Side-chain replacements in a minibinder against a bacterial MPN domain-containing protein

Target, a bacterial MPN domain-containing protein (possibly a single domain of it): MYVCELTKRRYRGKRPKEIRGPDDIVAFVGPKLRKEQREHFLVLLLNARHEVLGKETVSIGSLNASLVHPREVFKPAIVASAASVVLVHNHPSGDPEPSEEDLTLTKRLVEAGELLGVQVLDHVIVAGRGVVSLRSRQQL

Starting minibinder: VEEFIKLFRKVMAKRRAKAAAAEEEEEYYDDDDDDDDDDDYYEYYGNEDDRLLIQAEEFLISLLNGESPEEEEPELLELLQELERLL

The predicted pose of the binder on its target:
């Protein structure tokens, strides 16, 4: 029995946000996410036009492999019939630099997305001192 | 295994095309006051197709972890048959 069920969320009162690059991702999630005192890992679900279908919080707290598993990341993408996803998480430390664990997790999720036919477009890390886009740094 | 992957992707592609057609019919506005974005309303609608596709997703992800398909071969055949039904 699932306690937190996957929910397909309809756009409420706003135009669907088109994601064209990291700035759009940051504008969509950054203000609240920067303020969180624990790590939050989010998945943005996008349609074929790169418009946001929904946002799902996959994990709060440590971002180890057992909490951020490809199964849990891509379940919402399946239900929403997403064409692609964007990964986002924050660093409460204020340092947006990716850890080795972040890079390893990203590679694993990219491989899973390739298998499932759901592209991982970017992984964006938000923090007090700045933002890092792994795609922009060619680490994705 | 390759046939299962292709079928899963075909089913997902079909679902995405159907969703895209429905989205073209949607109306929205961009100047309304922001509703609270605290995820205070969610609509859950799981159906049999969603559950089947989640099963298929879990199977495919297990393959990435190096698990052998033969451990669940009868179950794989059932999943194949069910996925073909969704086309």
């Amino acid at each position: 029995m699932y306690v937190c069920e996957l929910t397909k969320r309809r756009y409420r009162g706003k135009r669907p946000k088109e994601i064209r690059g990291p700035d759009d991702i940051v504008a969509f999630v950054g203000p609240k996410l920067r303020k969180e005192q624990r790590e939050h890992f989010l998945v943005l679900l996008l349609n074929a036009r790169h418009e946001v279908l929904g946002k799902e919080t996959v994990s709060i707290g440590s971002l180890n492999a057992s909490l951020v598993h490809p199964r849990e990341v891509f379940k919402p993408a399946i239900v929403a019939s997403a064409a692609s996803v964007v990964l986002v998480h924050n660093h409460p430390s204020g340092d947006p630099e990716p850890s080795e664990e972040d890079l390893t997790l990203t590679k694993r999720l990219v491989e899973a997305g390739e298998l499932l036919g759901v592209q991982v477009l970017d992984h964006v890390i938000v923090a007090g001192r700045g933002v890092v886009s792994l795609r922009s740094r060619q680490q994705l | 295994v390759e046939e299962f992957i292709k079928l899963f992707r075909k089913v997902m592609a079909k679902r995405r095309a159907k969703a895209a057609a429905a989205e073209e019919e949607e109306e929205y506005y961009d100047d309304d006051d922001d509703d609270d974005d605290d995820d205070d309303y969610y609509e859950y609608y799981g159906n049999e197709d969603d559950r089947l596709l989640i099963q298929a997703e879990e199977f495919l992800i297990s393959l990435l972890n190096g698990e052998s398909p033969e451990e669940e071969e009868p179950e794989l055949l059932e999943l194949l048959q069910e996925l073909e039904r969704l086309l």

All structures and effects on binding described here come from computational prediction, not from laboratory measurement.

1. With R16Q and D39G, predicted binding is essentially unchanged. In the binder's first helix, Gln16 gives up the arginine's packing on target Ser81 but still lies against Ala82 and Ala83, keeping the hydrogen bond to the Ala82 backbone and adding one to that of Gly117. Backbone bonding needs no charge, which may explain the tolerance. Binder loop residue 39 loses only a marginal contact. The pose shifts, and the parent sequence is retained.

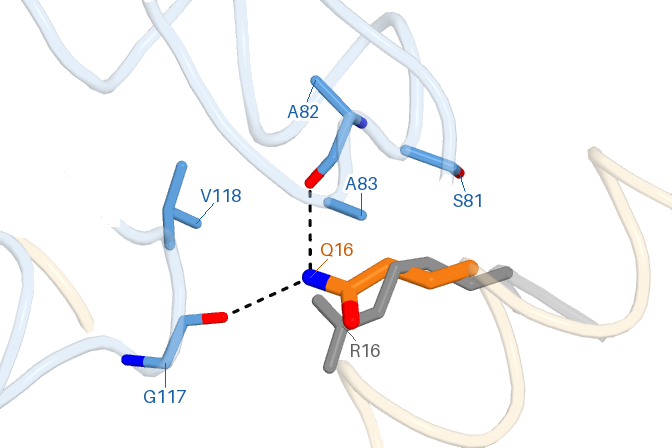
R16Q near target Ser81, Ala82, Ala83 and Gly117, with the old side chain in gray, the new one in orange and target residues in blue. Here and below, any dashes link polar atoms that lie close in one sampled model; the text counts only contacts that most of the models share.

2. The pair D39E and E57M is predicted to be helpful. In the binder's second helix, Glu57 lay against target Arg71, Ile78 and Leu116. Met57 keeps these partners and also reaches Phe74 and Lys75 as the pose shifts. A flexible, nonpolar side chain plausibly suits this largely hydrophobic patch better than a carboxylate, which is costly to strip of water. Binder Glu39 makes no lasting contact, so methionine is the likelier cause, though it is not tested alone. This mutant becomes the parent sequence.

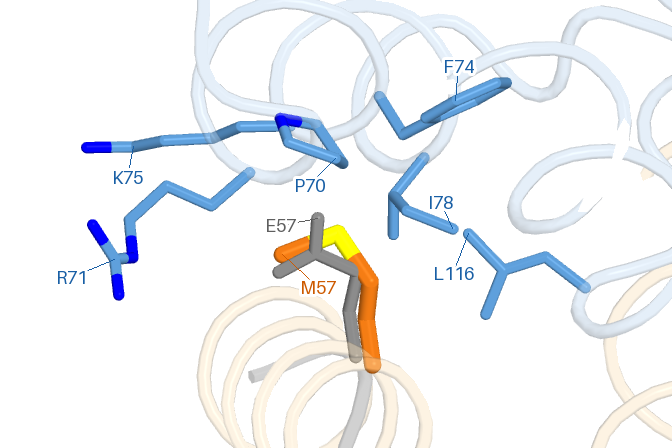
E57M among target Arg71, Phe74, Lys75, Ile78 and Leu116.

3. Y45F with N47D leaves predicted binding about where it was. On the binder's strand, Tyr45 rested on target Tyr2, whereas Phe45 only grazes Cys4 and Thr7. Asp47, in the following binder loop, brushes target Val3, where asparagine had no steady partner. Neither replacement is kept.

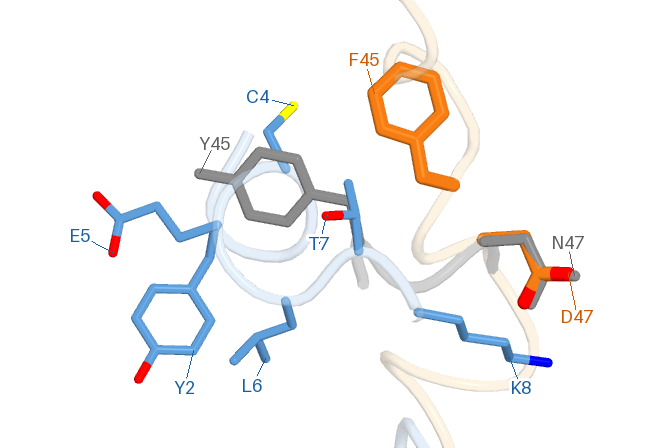
Y45F and N47D near target Tyr2, Cys4 and Thr7.

4. The mutant carrying R9K and L60Y is less likely to bind, by the model. Binder Arg9, in the first helix, hydrogen-bonded to the backbone of target Glu114 and Leu115, while lysine merely rests against Leu115, Leu116 and Gly117. In the binder's second helix, Tyr60 keeps the leucine's contact with target Leu115 but loses Leu116. Either the missing hydrogen bonds or a poorly fitting ring could be responsible, and the parent sequence stands.

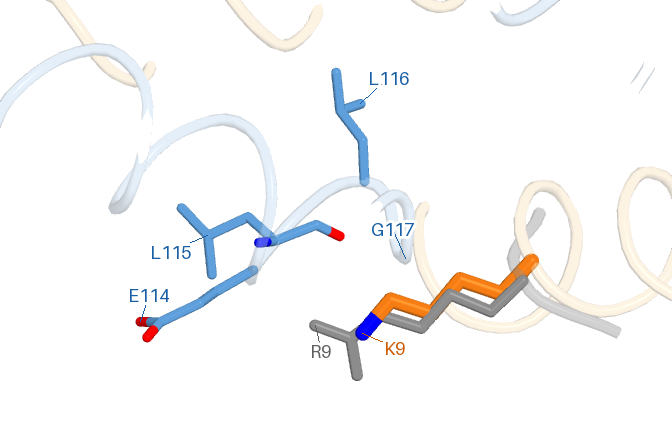
R9K beside target Glu114, Leu115, Leu116 and Gly117.

5. Y41T and Y45V together are predicted to be harmless. Both remove rings from the binder's strand: position 41 loses its packing on target Tyr11, and position 45 retains only a faint touch on Tyr2. Binder Tyr44 meanwhile gains target Cys4. Neither ring appears essential in this pose, but the parent sequence does not change.

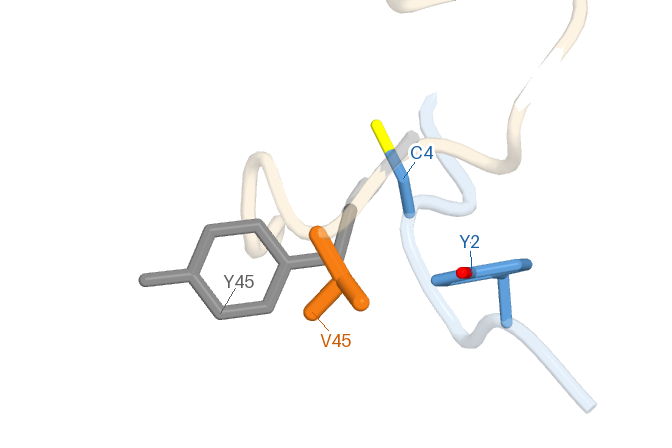
Y45V near target Tyr2 and Cys4, with the old binder laid onto the new pose.

6. With Y28F and Y42Q, predicted binding is improved. Binder Phe28 lies along the target loop of Lys14, Arg15 and Pro16, as tyrosine did, and adds Gly13. Binder Tyr42 only skimmed target Leu53 and Gly54, whereas Gln42 packs on Tyr11 and pairs backbone to backbone with Arg9. Binder Asp30 also gains a salt bridge to target Arg15. Since backbone pairing does not use the side chain, the benefit may come from a better-seated loop and strand. Both replacements are carried forward.

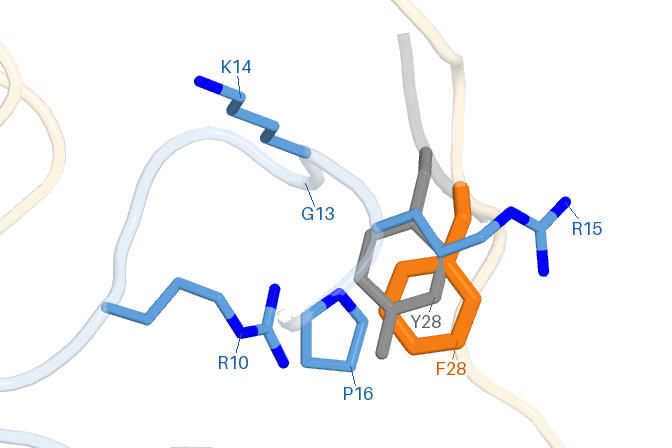
Y28F against target Gly13, Lys14, Arg15 and Pro16.

7. F8Y combined with M57Q is expected to hurt. In the binder's first helix, Tyr8 keeps the phenylalanine's contact with target Leu116 but loses Ile78. Binder Gln57 hydrogen-bonds to the backbone of target Phe74 and Lys75, yet no longer packs on Arg71 or Lys75. Both replacements bring polar groups to the hydrophobic patch, and the new bonds apparently do not repay the cost. The mutant is set aside.

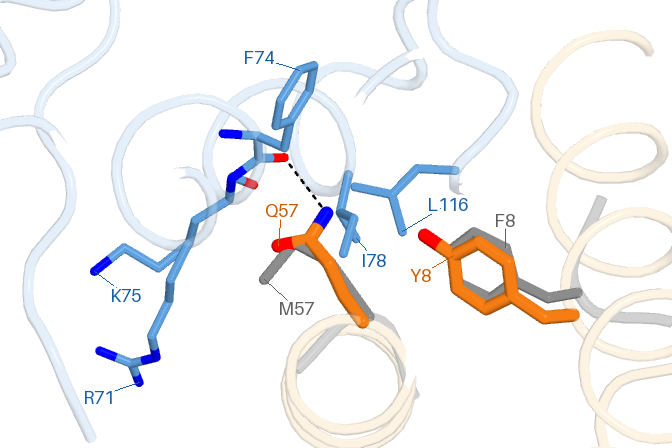
M57Q and F8Y around target Arg71, Phe74, Lys75, Ile78 and Leu116.

8. R15K and N65E make the binder more likely to bind, by the model. In its first helix, Lys15 preserves the arginine's hydrogen bonds to target Ser81 and the Ile78 backbone, and adds the Val79 backbone. An ammonium group is well suited to the carbonyls exposed at the end of a helix. In the binder's second helix, Asn65 was barely in reach of target His69, while Glu65 forms a salt bridge with Arg108. Either gain may matter, and both replacements join the parent sequence.

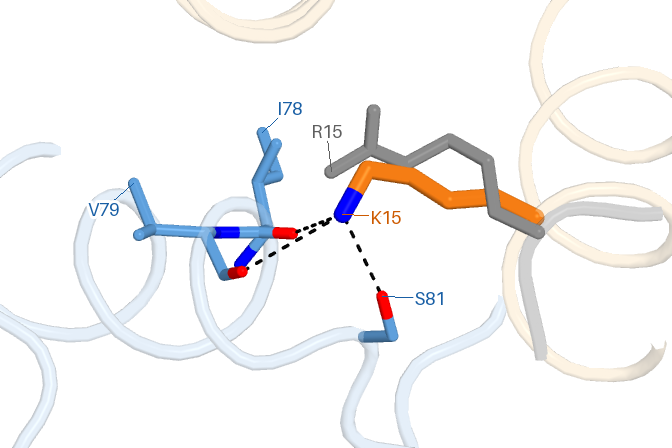
R15K beside target Ile78, Val79 and Ser81.

9. E24D with D33E has little effect on predicted binding. Both preserve charge in the binder's long acidic loop. Asp24 turns a slight contact with target Arg49 into a salt bridge, while Glu33 drifts from Lys14 and Lys17. Other salt bridges to those target lysines disappear and one to Arg12 forms, suggesting that the loop trades partners at little cost. The parent sequence is retained.

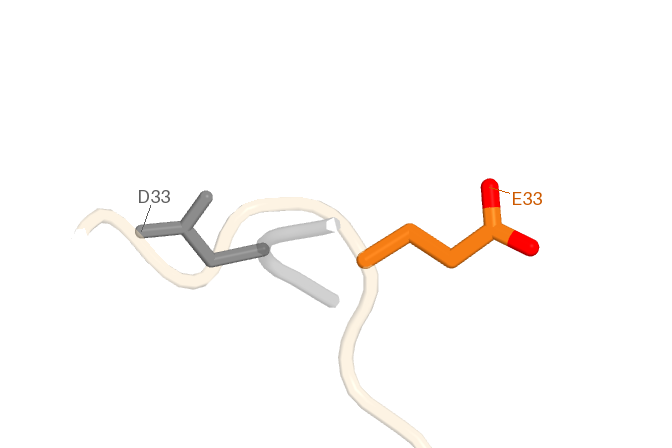
D33E, with the old binder laid onto the new pose and no target residue close enough to be drawn.

10. For F8M and Y44Q, predicted binding is reduced. Binder Phe8 packed on target Leu116, but methionine only brushes it and Ile78. On the binder's strand, Gln44 scarcely reaches target Val79, which the tyrosine covered. The pose shifts, and binder Met12 and Arg16 lose their hold on target Ile78 and the Ala82 backbone, respectively. One or both rings probably help seat the binder, and both are kept.

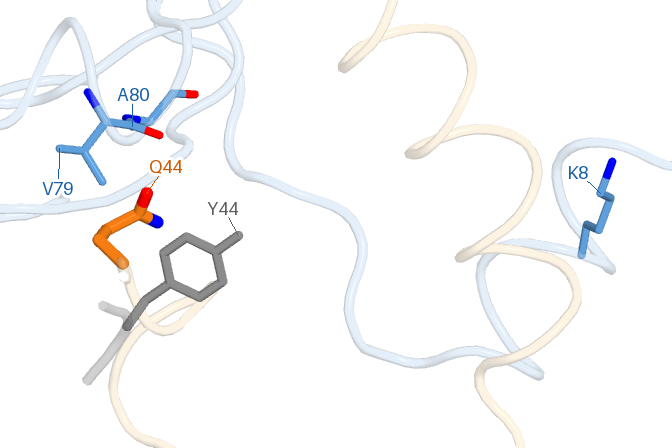
Y44Q near target Lys8, Val79 and Ala80.

11. The combination of R16W, M57D and L60W is predicted to be very harmful. The model cannot place this mutant with confidence, so its contacts are unknown. In the parent sequence, binder Arg16 meets target Ser81 to Ala83, Met57 fills the patch around Phe74 and Ile78, and Leu60 lies on Leu115 and Leu116. A short, charged side chain in that patch and bulky tryptophans on either side could each disrupt the fit. None is adopted.

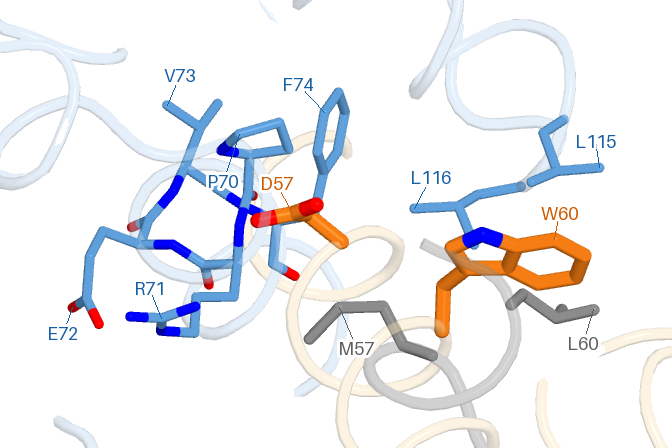
M57D and L60W near target Arg71, Phe74, Leu115 and Leu116, with the mutant laid onto the earlier design's pose.

12. D34E, D38P and I54V are, as a set, predicted to be neutral. In the binder's loop, position 34 exchanges a salt bridge with target Lys17 for a light touch on Lys14, and position 38 loses faint contacts with Lys32 and Lys55. In its second helix, Val54 packs on target Lys75 and Ile78 as isoleucine did, so the smaller side chain seems sufficient. The parent sequence stays.

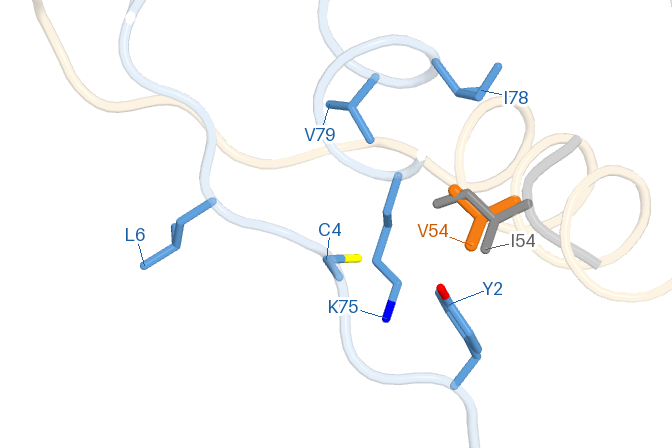
I54V near target Lys75, Ile78 and Val79.

13. R9H, Y29G and D35G are together expected to help. Binder His9 keeps the hydrogen bond to the backbone of target Leu115 but not to that of Glu114. In the binder's loop, Gly29 gives up the tyrosine's packing and backbone pairing along target Gly13 to Arg15, while Gly35 makes only glancing contacts. These mostly lost contacts do not explain the gain. The glycines may instead let the loop resettle: the pose shifts, and binder Asp34, Asp36 and Asp37 make new contacts with target Lys17, Val29 and Lys14, respectively. This mutant becomes the parent sequence.

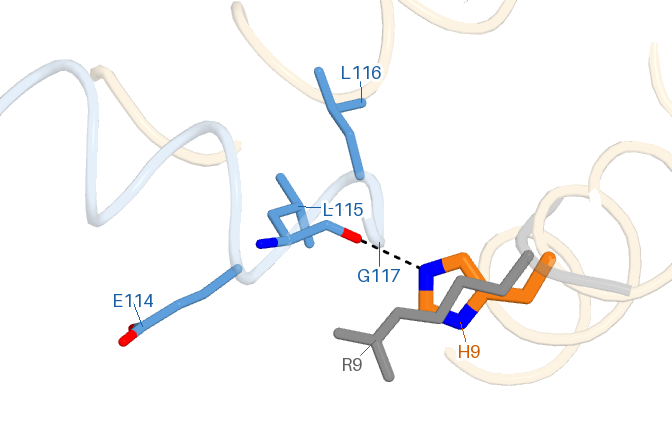
R9H beside target Glu114, Leu115, Leu116 and Gly117.

14. K18R with D50T reduces predicted binding. Binder residue 18, in the first helix, has no steady target contact in either form, and residue 50, in the second, packs on target Val79 in both. These sites offer no explanation, although binder Asp34 and Asp36 lose backbone hydrogen bonds to target Lys17 and Phe28. The mutant is not kept.

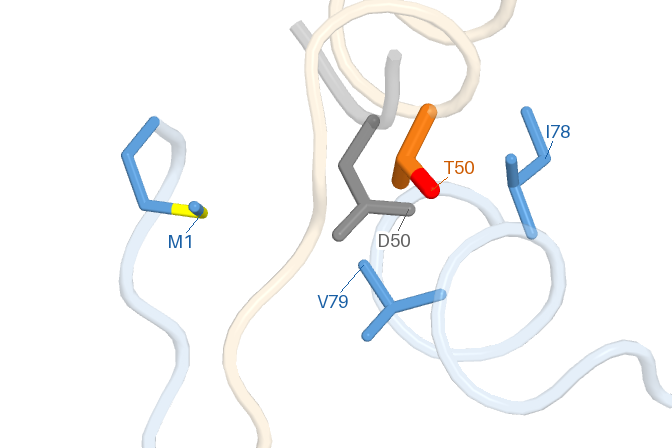
D50T near target Met1, Ile78 and Val79.

15. K18R paired with E43Y is predicted to be harmful. Binder Arg18 again finds no partner, and on the strand Tyr43 lies against target Glu5, whereas the glutamate lay on Tyr2. The same loop bonds are lost as in the previous mutant, which hints at an indirect effect. The parent sequence stands.

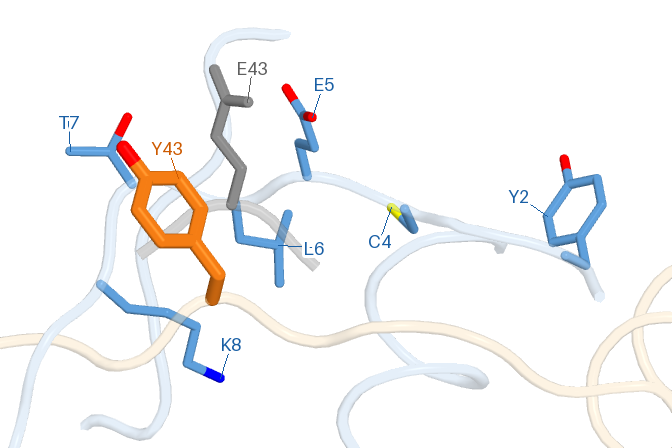
E43Y near target Tyr2, Cys4 and Glu5.

16. With A20M and E43Y, the binder is less likely to bind, by the model. In its first helix, Met20 reaches target Asn47 and Arg49, which alanine did not, and Tyr43 now moves from target Tyr2 to Val3. However, binder Phe8 loses target Ile78, and binder Asp36 again lets go of target Phe28. Tyr43 is common to this mutant and the last, making it a suspect, though it is never tested alone. Neither replacement is kept.

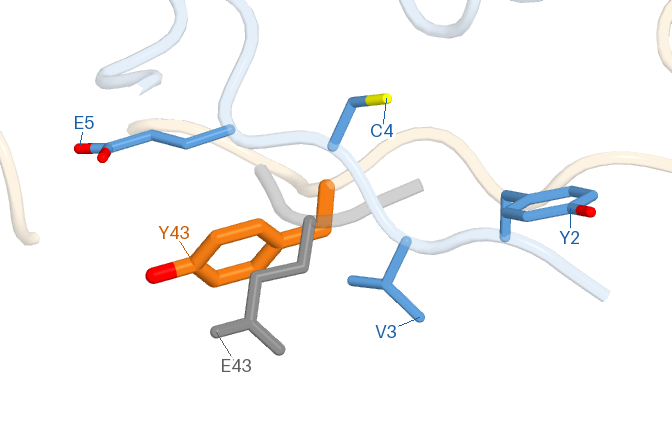
E43Y near target Tyr2, Val3, Cys4 and Glu5.

The best design overall is mutant 13, which carries R9H, R15K, Y28F, Y29G, D35G, D39E, Y42Q, E57M and N65E. Its interface is modelled with confidence, and it is far more likely to bind than the starting design, by the model.

Final sequence: VEEFIKLFHKVMAKKRAKAAAAEEEEEFGDDDDDGDDDEDYQEYYGNEDDRLLIQAMEFLISLLEGESPEEEEPELLELLQELERLL

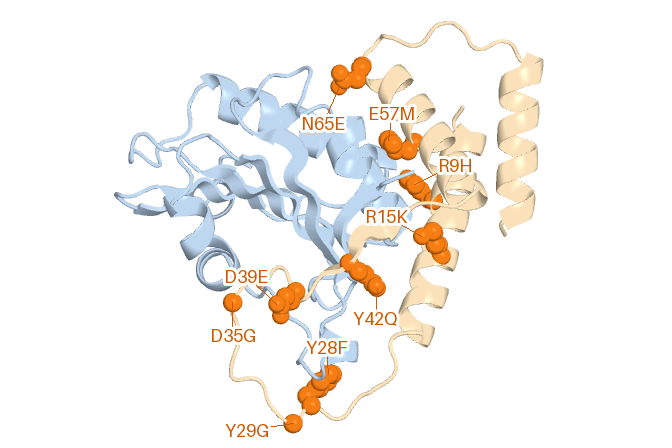
The whole final complex, with the target in pale blue, the binder in pale orange and side chains that differ from the start as orange spheres.

The predictions favor a binder that covers the target's hydrophobic patch of Phe74, Ile78, Leu115 and Leu116 with nonpolar side chains, chiefly Phe8, Met57 and Leu60, supported by Ile5, Met12, Ile61 and Leu64. At the rim, they favor hydrogen-bond donors at binder positions 9, 15 and 16, facing the target backbone at Leu115, Ile78 and Val79, and Ala82, respectively, along with an acid at 65 opposite target Arg108.

Beyond the helices, the favored binder lays Phe28 along target Gly13 to Pro16 and spreads a flexible, acidic loop over the nearby lysines and arginines. Its strand pairs with the target's N-terminal backbone, with binder Tyr44 covering target Val79. Binder positions 39, 45 and 54 appear tolerant.

The predictions argue against polar or charged side chains at binder position 57, large rings at 60, replacing the rings at 8 and 44, and probably tyrosine at 43. Because every replacement was made alongside others, these preferences remain inferences.